The target was a thermonuclease family protein from the Terrabacteria group.

Target sequence: MNSFLRAGLLGLMLLLLGCGQLAPSSTVLTGQVQRIVSGQTLEVLVSGENDQRAVRLLGISSPDLKQQPWGEAAQQGLATLVTQATVLLELGNPPQDRLGRNLAYVWRDRTLINEKLVAEGLVLASDFASPYSDRLRRAEEYARLMGYGIWNPAQPLRVTPAEFRKLNPS

Starting binder sequence: MTLEELIKLLEEEKEKVFQSKEEFVAKNPGADPEFLKGVRLAYFDILLELSEVKKAAEEELKEEEKQ

This is the structural model for those sequences.
């Protein structure tokens, strides 16, 4: 009995130590949302800065704006969640893409906006490896089982956003 | 069965959960919406359990690859 309890407690303690070592490295910025570009891109005026930054939400894939009706639905869903809000930007690694957009997980209070959009069936969770990948995948599975948004069998998303963009290059 | 085979099987079982939910809903078109919501949440609970087992298998495979 005591040997199994000691092994269980040691295993738990090692797991906690491992998790703690991974968590503290993210850069965090605060700012006010200025404009919603799409279901995955917005512009934020970061506190103490004069120019807006373009921000791409990590770990999600929004339908293209031309991909009706879900492109506009995703944009409107993001707008509803964060228009004129102060948000917290948890930057990824790397913190910017090749287009100079900040790559971020976006928080409003205790809500992870990236996750909320997925759970509402407005965007897809991507296969992007991240600290939030499991949360985003579970949110998508929830939306699929509930039949929300793009998962509604009456009006589903017919092709992935990536596939749509290949067929409709701009 | 190898861990890689188990992981693949568990992913296939997760996809069967979605198919089973679709079949249940299609077979019950007049069911009470609140009842169907409960059924969808029960399928989600099953999916969470499969996901936890799959994650445990993936962590075990990762440990084997270090050796």
């Amino acid at each position: 009995m005591n040997s199994f309890l000691r092994a269980g407690l040691l295993g738990l303690m090692l797991l906690l130590l491992g998790c703690g070592q991974l968590a503290p490295s993210s850069t965090v910025l605060t700012g006010q949302v200025q404009r919603i570009v799409s279901g995955q891109t917005l512009e934020v005026l970061v506190s103490g800065e004069n120019d807006q930054r373009a921000v791409r939400l990590l770990g999600i894939s929004s339908p293209d704006l031309k991909q009706q009706p879900w492109g506009e639905a995703a944009q409107q869903g993001l707008a509803t969640l964060v228009t004129q809000a102060t948000v917290l930007l948890e930057l990824g690694n790397p913190p910017q893409d090749r287009l100079g957009r900040n790559l971020a997980y976006v928080w409003r209070d205790r809500t992870l906006i990236n996750e909320k959009l997925v759970a509402e069936g407005l965007v897809l969770a991507s296969d992007f490896a991240s600290p939030y990948s499991d949360r985003l995948r579970r949110a998508e599975e929830y939306a699929r089982l509930m039949g929300y948004g793009i998962w509604n069998p009456a009006q589903p998303l017919r092709v992935t956003p990536a596939e749509f963009r290949k067929l409709n290059p701009s | 069965m190898t861990l890689e085979e188990l992981i693949k099987l568990l992913e296939e079982e997760k996809e069967k959960v979605f198919q089973s939910k679709e079949e249940f809903v299609a077979k019950n078109p007049g069911a009470d919406p609140e009842f169907l919501k409960g059924v969808r949440l029960a399928y989600f609970d099953i999916l969470l359990e499969l996901s936890e087992v799959k994650k445990a298998a993936e962590e075990e495979l990762k440990e084997e690859e270090k050796q």

All structures were computational predictions, and all outcomes were calculated from their interfaces rather than measured.

The first variant changed the binder from Y to H at position 43 and K to G at position 55. Y43 had grazed target L145, and K55 had formed a salt bridge with target D134. Predicted affinity stayed about the same, and the starting design remained the current lead. H43 packed against L145, while G55 made no lasting contact. Either the salt bridge contributed little or the new packing offset its loss.

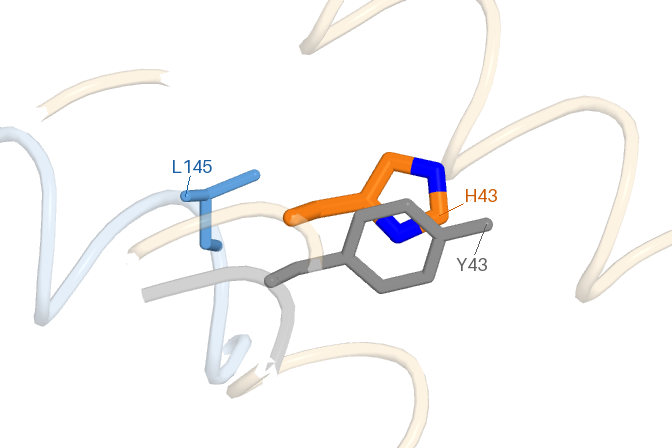
Y to H at position 43 beside target L145, with the old side chain gray, the new one orange and the target blue. Throughout, dashed lines are the polar contacts of just the one model drawn; only those that persist from model to model count as bonds in the text.

Next came E to D at position 22, a site in the binder's first helix with no stable target contact. The change increased predicted affinity and was carried forward. D22, which keeps the negative charge on a shorter side chain, did not engage the target either, so the contacts do not explain the gain.

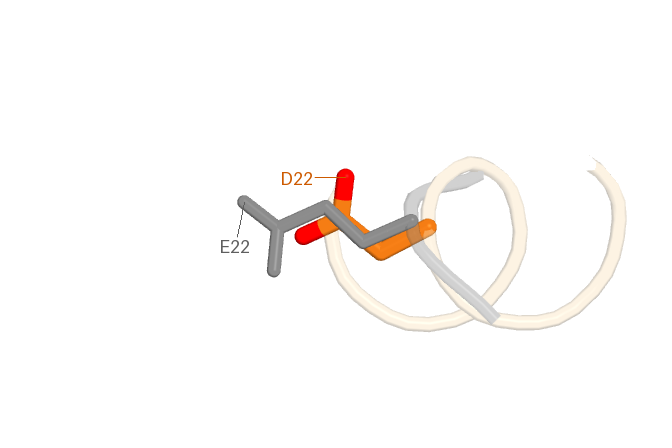
E to D at position 22, with no target residue near enough to draw.

The third variant combined F to H at positions 18 and 44 with L to Q at position 48. On the target, F18 had packed against E141, R144 and L145, F44 against E141, Y142 and L145, and L48 against R138. Against the current lead, it was predicted to lose heavily on binding. The binder could not be placed reliably, plausibly because three polar replacements removed much of its hydrophobic face.

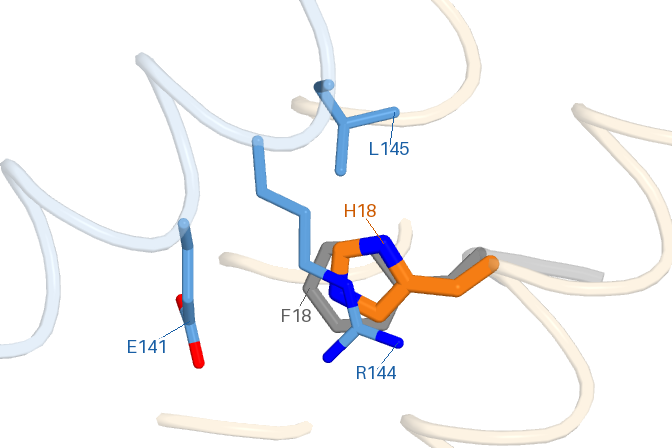
F to H at position 18, with target E141, R144 and L145.

Another variant carried K to H at position 21, D back to E at position 22 and L to N at position 47. K21 had rested on target L145 and L47 on target E141 and L145, while D22 had no steady partner. With these mutations, the binder was expected to hold the target far less firmly. No dependable binding arrangement emerged. Poorer nonpolar cover for L145 may have compounded the reversal of the earlier gain.

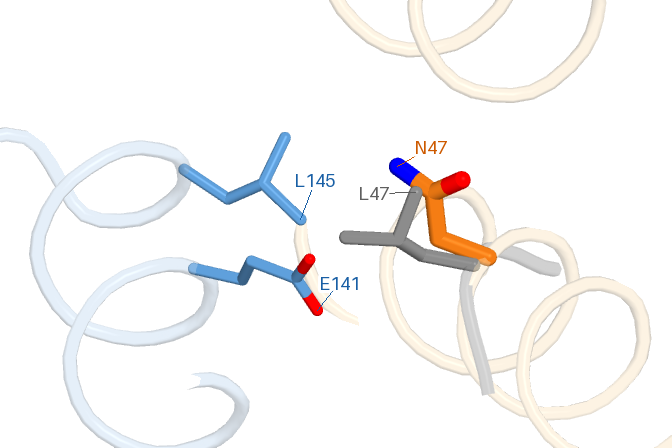
L to N at position 47, overlaid on the earlier pose, with target E141 and L145.

F to Q at position 18 was then paired with K to Y at position 21. Both original residues had touched target L145, and F18 also reached target E141 and R144. Predicted affinity fell sharply. The binder's position became uncertain, perhaps because packing by the first helix was disrupted, though the two effects could not be separated.

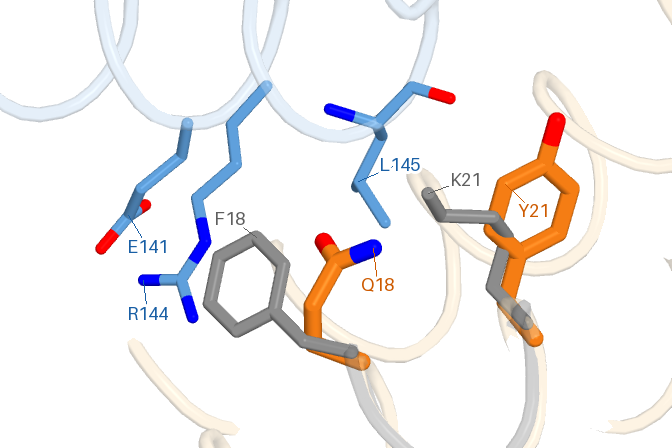
F to Q at position 18 and K to Y at position 21, overlaid on the earlier pose, with target E141, R144 and L145.

E to K at position 34 reversed the charge of a second-helix residue that had no persistent target contact. The change left predicted affinity essentially unaltered and was not retained. K34 likewise found no partner, suggesting that charge mattered little here.

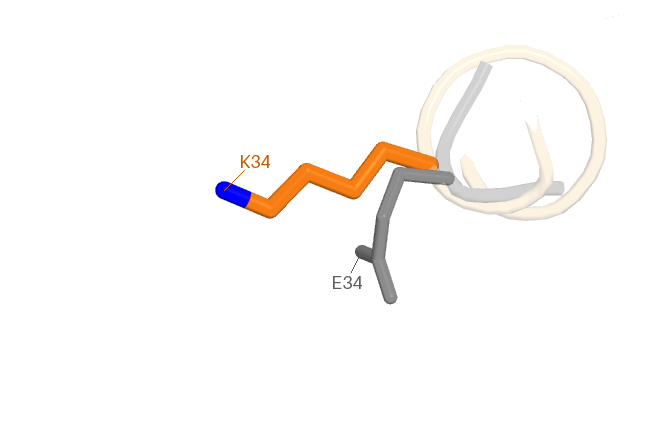
E to K at position 34, with no target residue within drawing range.

K to A at position 14 shortened a side chain that had formed a salt bridge with target E141. Against the current lead, this variant lost by a wide margin in predicted binding. A14 made no stable contact, and the binder shifted on the target. The charge pair therefore probably helped to fix the binder's position as well as supplying attraction.

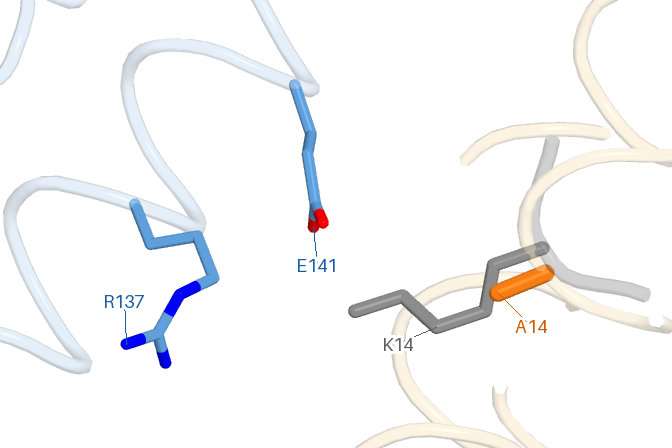
K to A at position 14, with target R137 and E141.

The following variant carried F to Y at position 44 and E to A at position 49. F44 had lain against target E141, Y142 and L145, whereas E49 had no regular contact. The binder was predicted to hold the target more firmly, and both mutations entered the current lead. Y44 kept all three contacts, A49 made none, and binder K21 gained a hydrogen bond to the backbone of target R144. Tyrosine preserves the aromatic ring while adding a hydroxyl, which may suit this partly polar surface, but neither mutation could be credited alone.

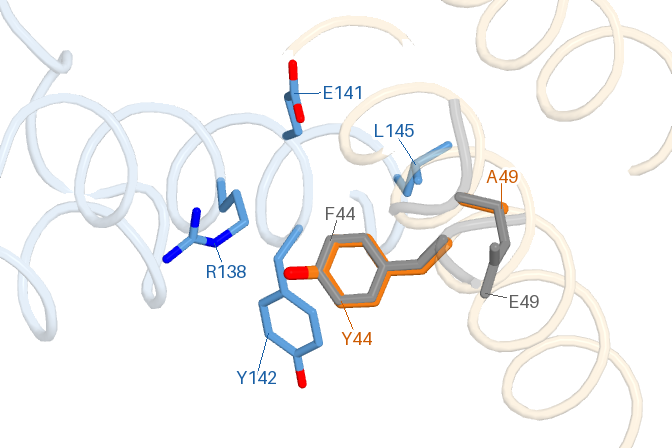
F to Y at position 44 and E to A at position 49, with target R138, E141, Y142 and L145.

F to Q at position 18 was next examined by itself, replacing the ring that lay across target E141, R144 and L145. Predicted affinity dropped steeply. Q18 still reached R144 and L145 but not E141, and binder L48 lost its packing against target R138. A flexible, polar amide was apparently a poor substitute for a broad nonpolar ring.

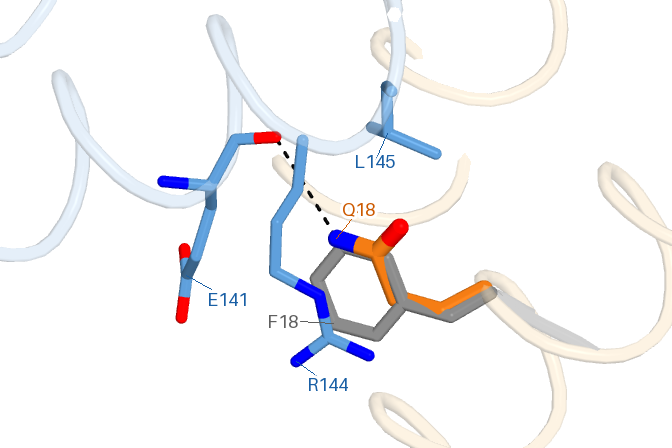
F to Q at position 18, with target E141, R144 and L145.

K to I at position 21 was tested with S to T at position 51. K21 had hydrogen-bonded to the backbone of target R144 and packed against target L145, while S51 had only brushed target E141. Together, the changes decreased predicted affinity. I21 scarcely reached L145, and T51 lightly touched target R138 and E141. Binder R40 and L48 also lost their packing against L145 and R138, respectively. Isoleucine lacks lysine's reach and side-chain hydrogen-bond donor, which offers one explanation, although threonine may have contributed.

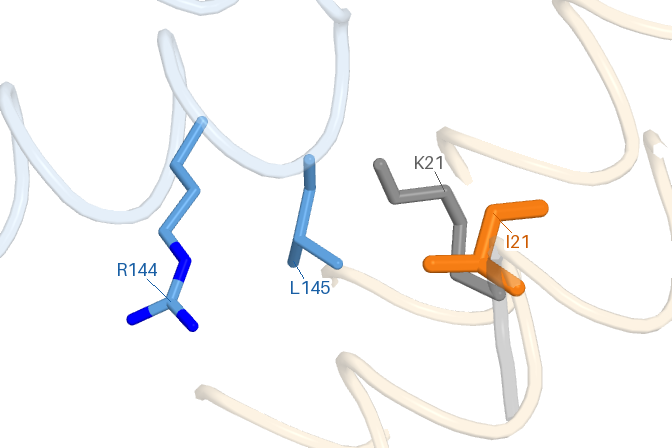
K to I at position 21, with target R144 and L145.

A further variant combined V to E at position 17, R to M at position 40 and K to P at position 55. V17 had skimmed target L145, R40 had hydrogen-bonded to that residue's backbone while packing against it and target M146, and K55 had paired with target D134. Predicted binding fell far short of the current lead, and the complex could not be modelled with confidence. Added charge near a leucine, removal of a hydrogen-bond donor and proline within a helix were all plausible causes.

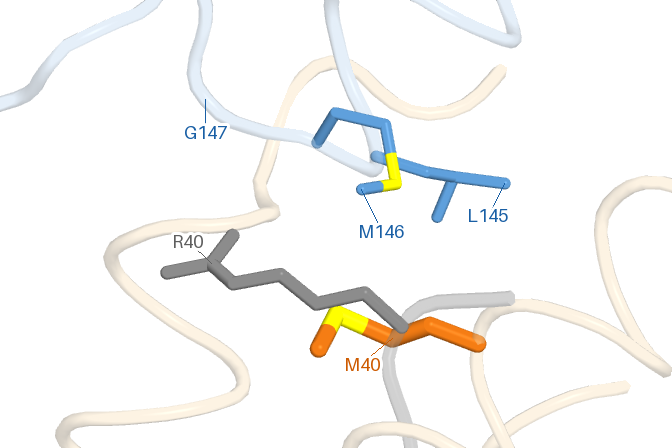
R to M at position 40, overlaid on the earlier pose, with target L145, M146 and G147.

The next mutations were L to F at position 9, D to M at position 45 and L to D at position 47. Of the original residues, only L47 had consistently touched the target, at E141 and L145. The binder was expected to grip much less firmly. Its placement was unresolved, but aspartate at position 47 was a likely liability, since it would put negative charge beside both a glutamate and a leucine.

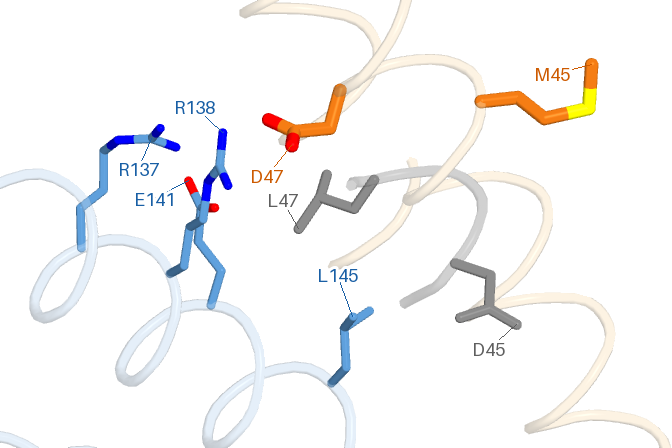
L to D at position 47 and D to M at position 45, with target R137, R138, E141 and L145.

K to V at position 37 and K to L at position 55 replaced one lysine that had packed against target M146 and another that had bridged to target D134. Predicted affinity went down greatly, and no reliable orientation was found. Because the first variant had tolerated losing the D134 bridge, the shorter reach of V37 was a reasonable suspect, although an effect of L55 could not be excluded.

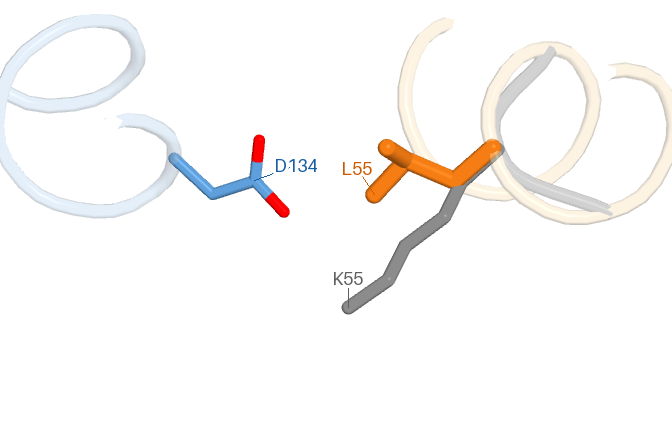
K to L at position 55, overlaid on the earlier pose, with target D134.

L to H at position 10, D to L at position 45 and S to D at position 51 were introduced together. L10 and D45 had lacked stable contacts, and S51 had just reached target E141. The changes increased predicted affinity, and this variant became the current lead. D51 formed a salt bridge with target R138 despite lying near the like charge of E141, while H10 and L45 remained unengaged. Binder K14 also gained packing against E141, as did binder Y43 against target L145. The new charge pair may have outweighed the repulsion, but its contribution was not isolated.

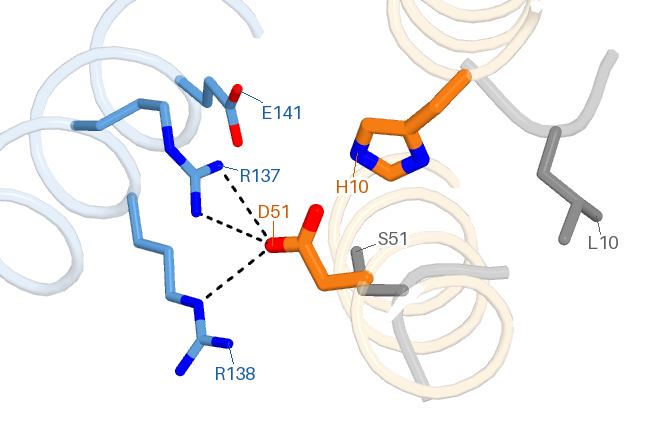
S to D at position 51 and L to H at position 10, with the earlier binder overlaid on the variant's pose beside target R137, R138 and E141.

L to D at position 48 placed an acid where leucine had packed against target R138. Against the current lead, the variant was predicted to lose on binding. D48 did form a salt bridge with R138, but binder Y44 lost its packing against target E141. With D51 already paired to that arginine in the current lead, a second acid probably added too little to repay the lost nonpolar contact.

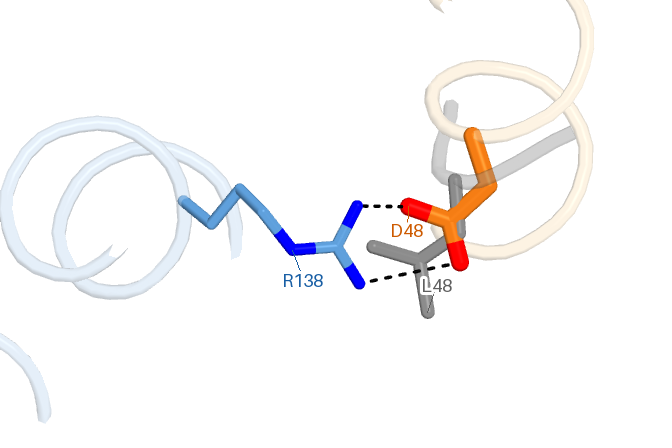
L to D at position 48, with target R138.

E to D at position 15 was combined with K to N at position 37. E15 had formed a salt bridge with target R144, and K37 had lain against target M146. The modelled binder held the target far less firmly. Its new contacts could not be assigned with confidence, but both replacements were shorter and may have failed to reach their partners.

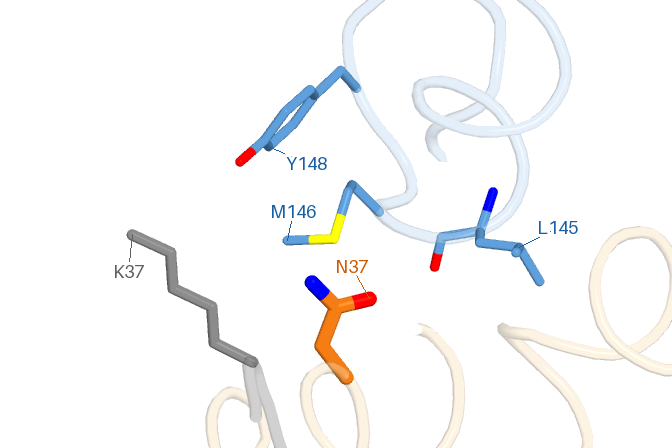
K to N at position 37, overlaid on the earlier pose, with target L145, M146 and Y148.

F to V at position 18 substituted a smaller hydrophobic residue for the ring contacting target E141, R144 and L145. Predicted affinity went down. V18 packed only against R144, and binder K14 lost its packing against E141. Together with the glutamine result, this suggested that the position depended on a large nonpolar surface, with hydrophobicity alone being insufficient.

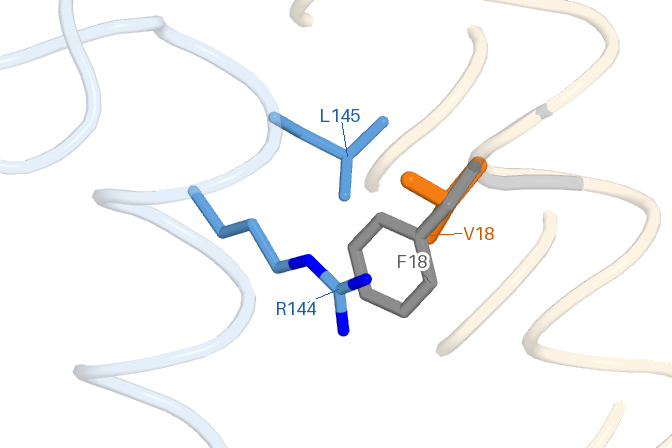
F to V at position 18, with the earlier binder overlaid on the variant's pose beside target R144 and L145.

The best design overall was thus the fourteenth variant, which differed from the start by H10, D22, Y44, L45, A49 and D51. Its predicted binding was far better than that of the starting design, and its interface was modelled with confidence.

Final binder sequence: MTLEELIKLHEEEKEKVFQSKDEFVAKNPGADPEFLKGVRLAYYLILLALDEVKKAAEEELKEEEKQ

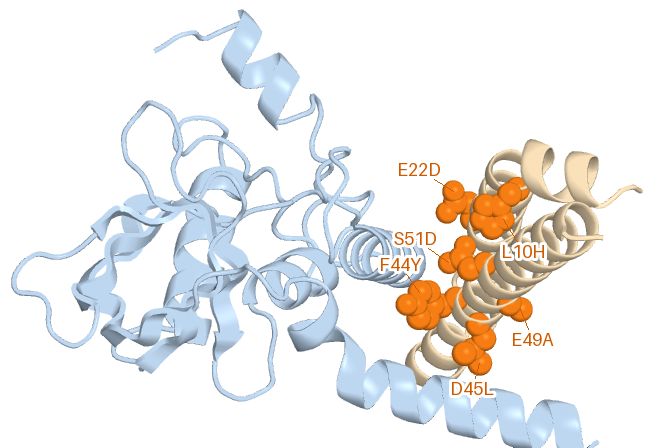
The final complex, with the target pale blue, the binder pale orange and side chains that differ from the start as orange spheres.

Taken together, the predictions favored a binder that covered target L145 and its neighbors with substantial nonpolar side chains: phenylalanine at position 18, an aromatic ring at 44 and leucine at 47, with another leucine at 48 against target R138. Around this patch they favored complementary charges, most clearly binder K14 against target E141 and, less directly, E15 against target R144 and D51 against R138. Long side chains at binder positions 21, 37 and 40 appeared to suit target L145 and M146, although these sites were only tested in combination. D22 was preferred for reasons the contacts did not reveal, and the salt bridge to target D134, absent from the final interface, appeared dispensable. The predictions argued against removing K14, shrinking F18 or making the packing residues polar, even in exchange for a new salt bridge.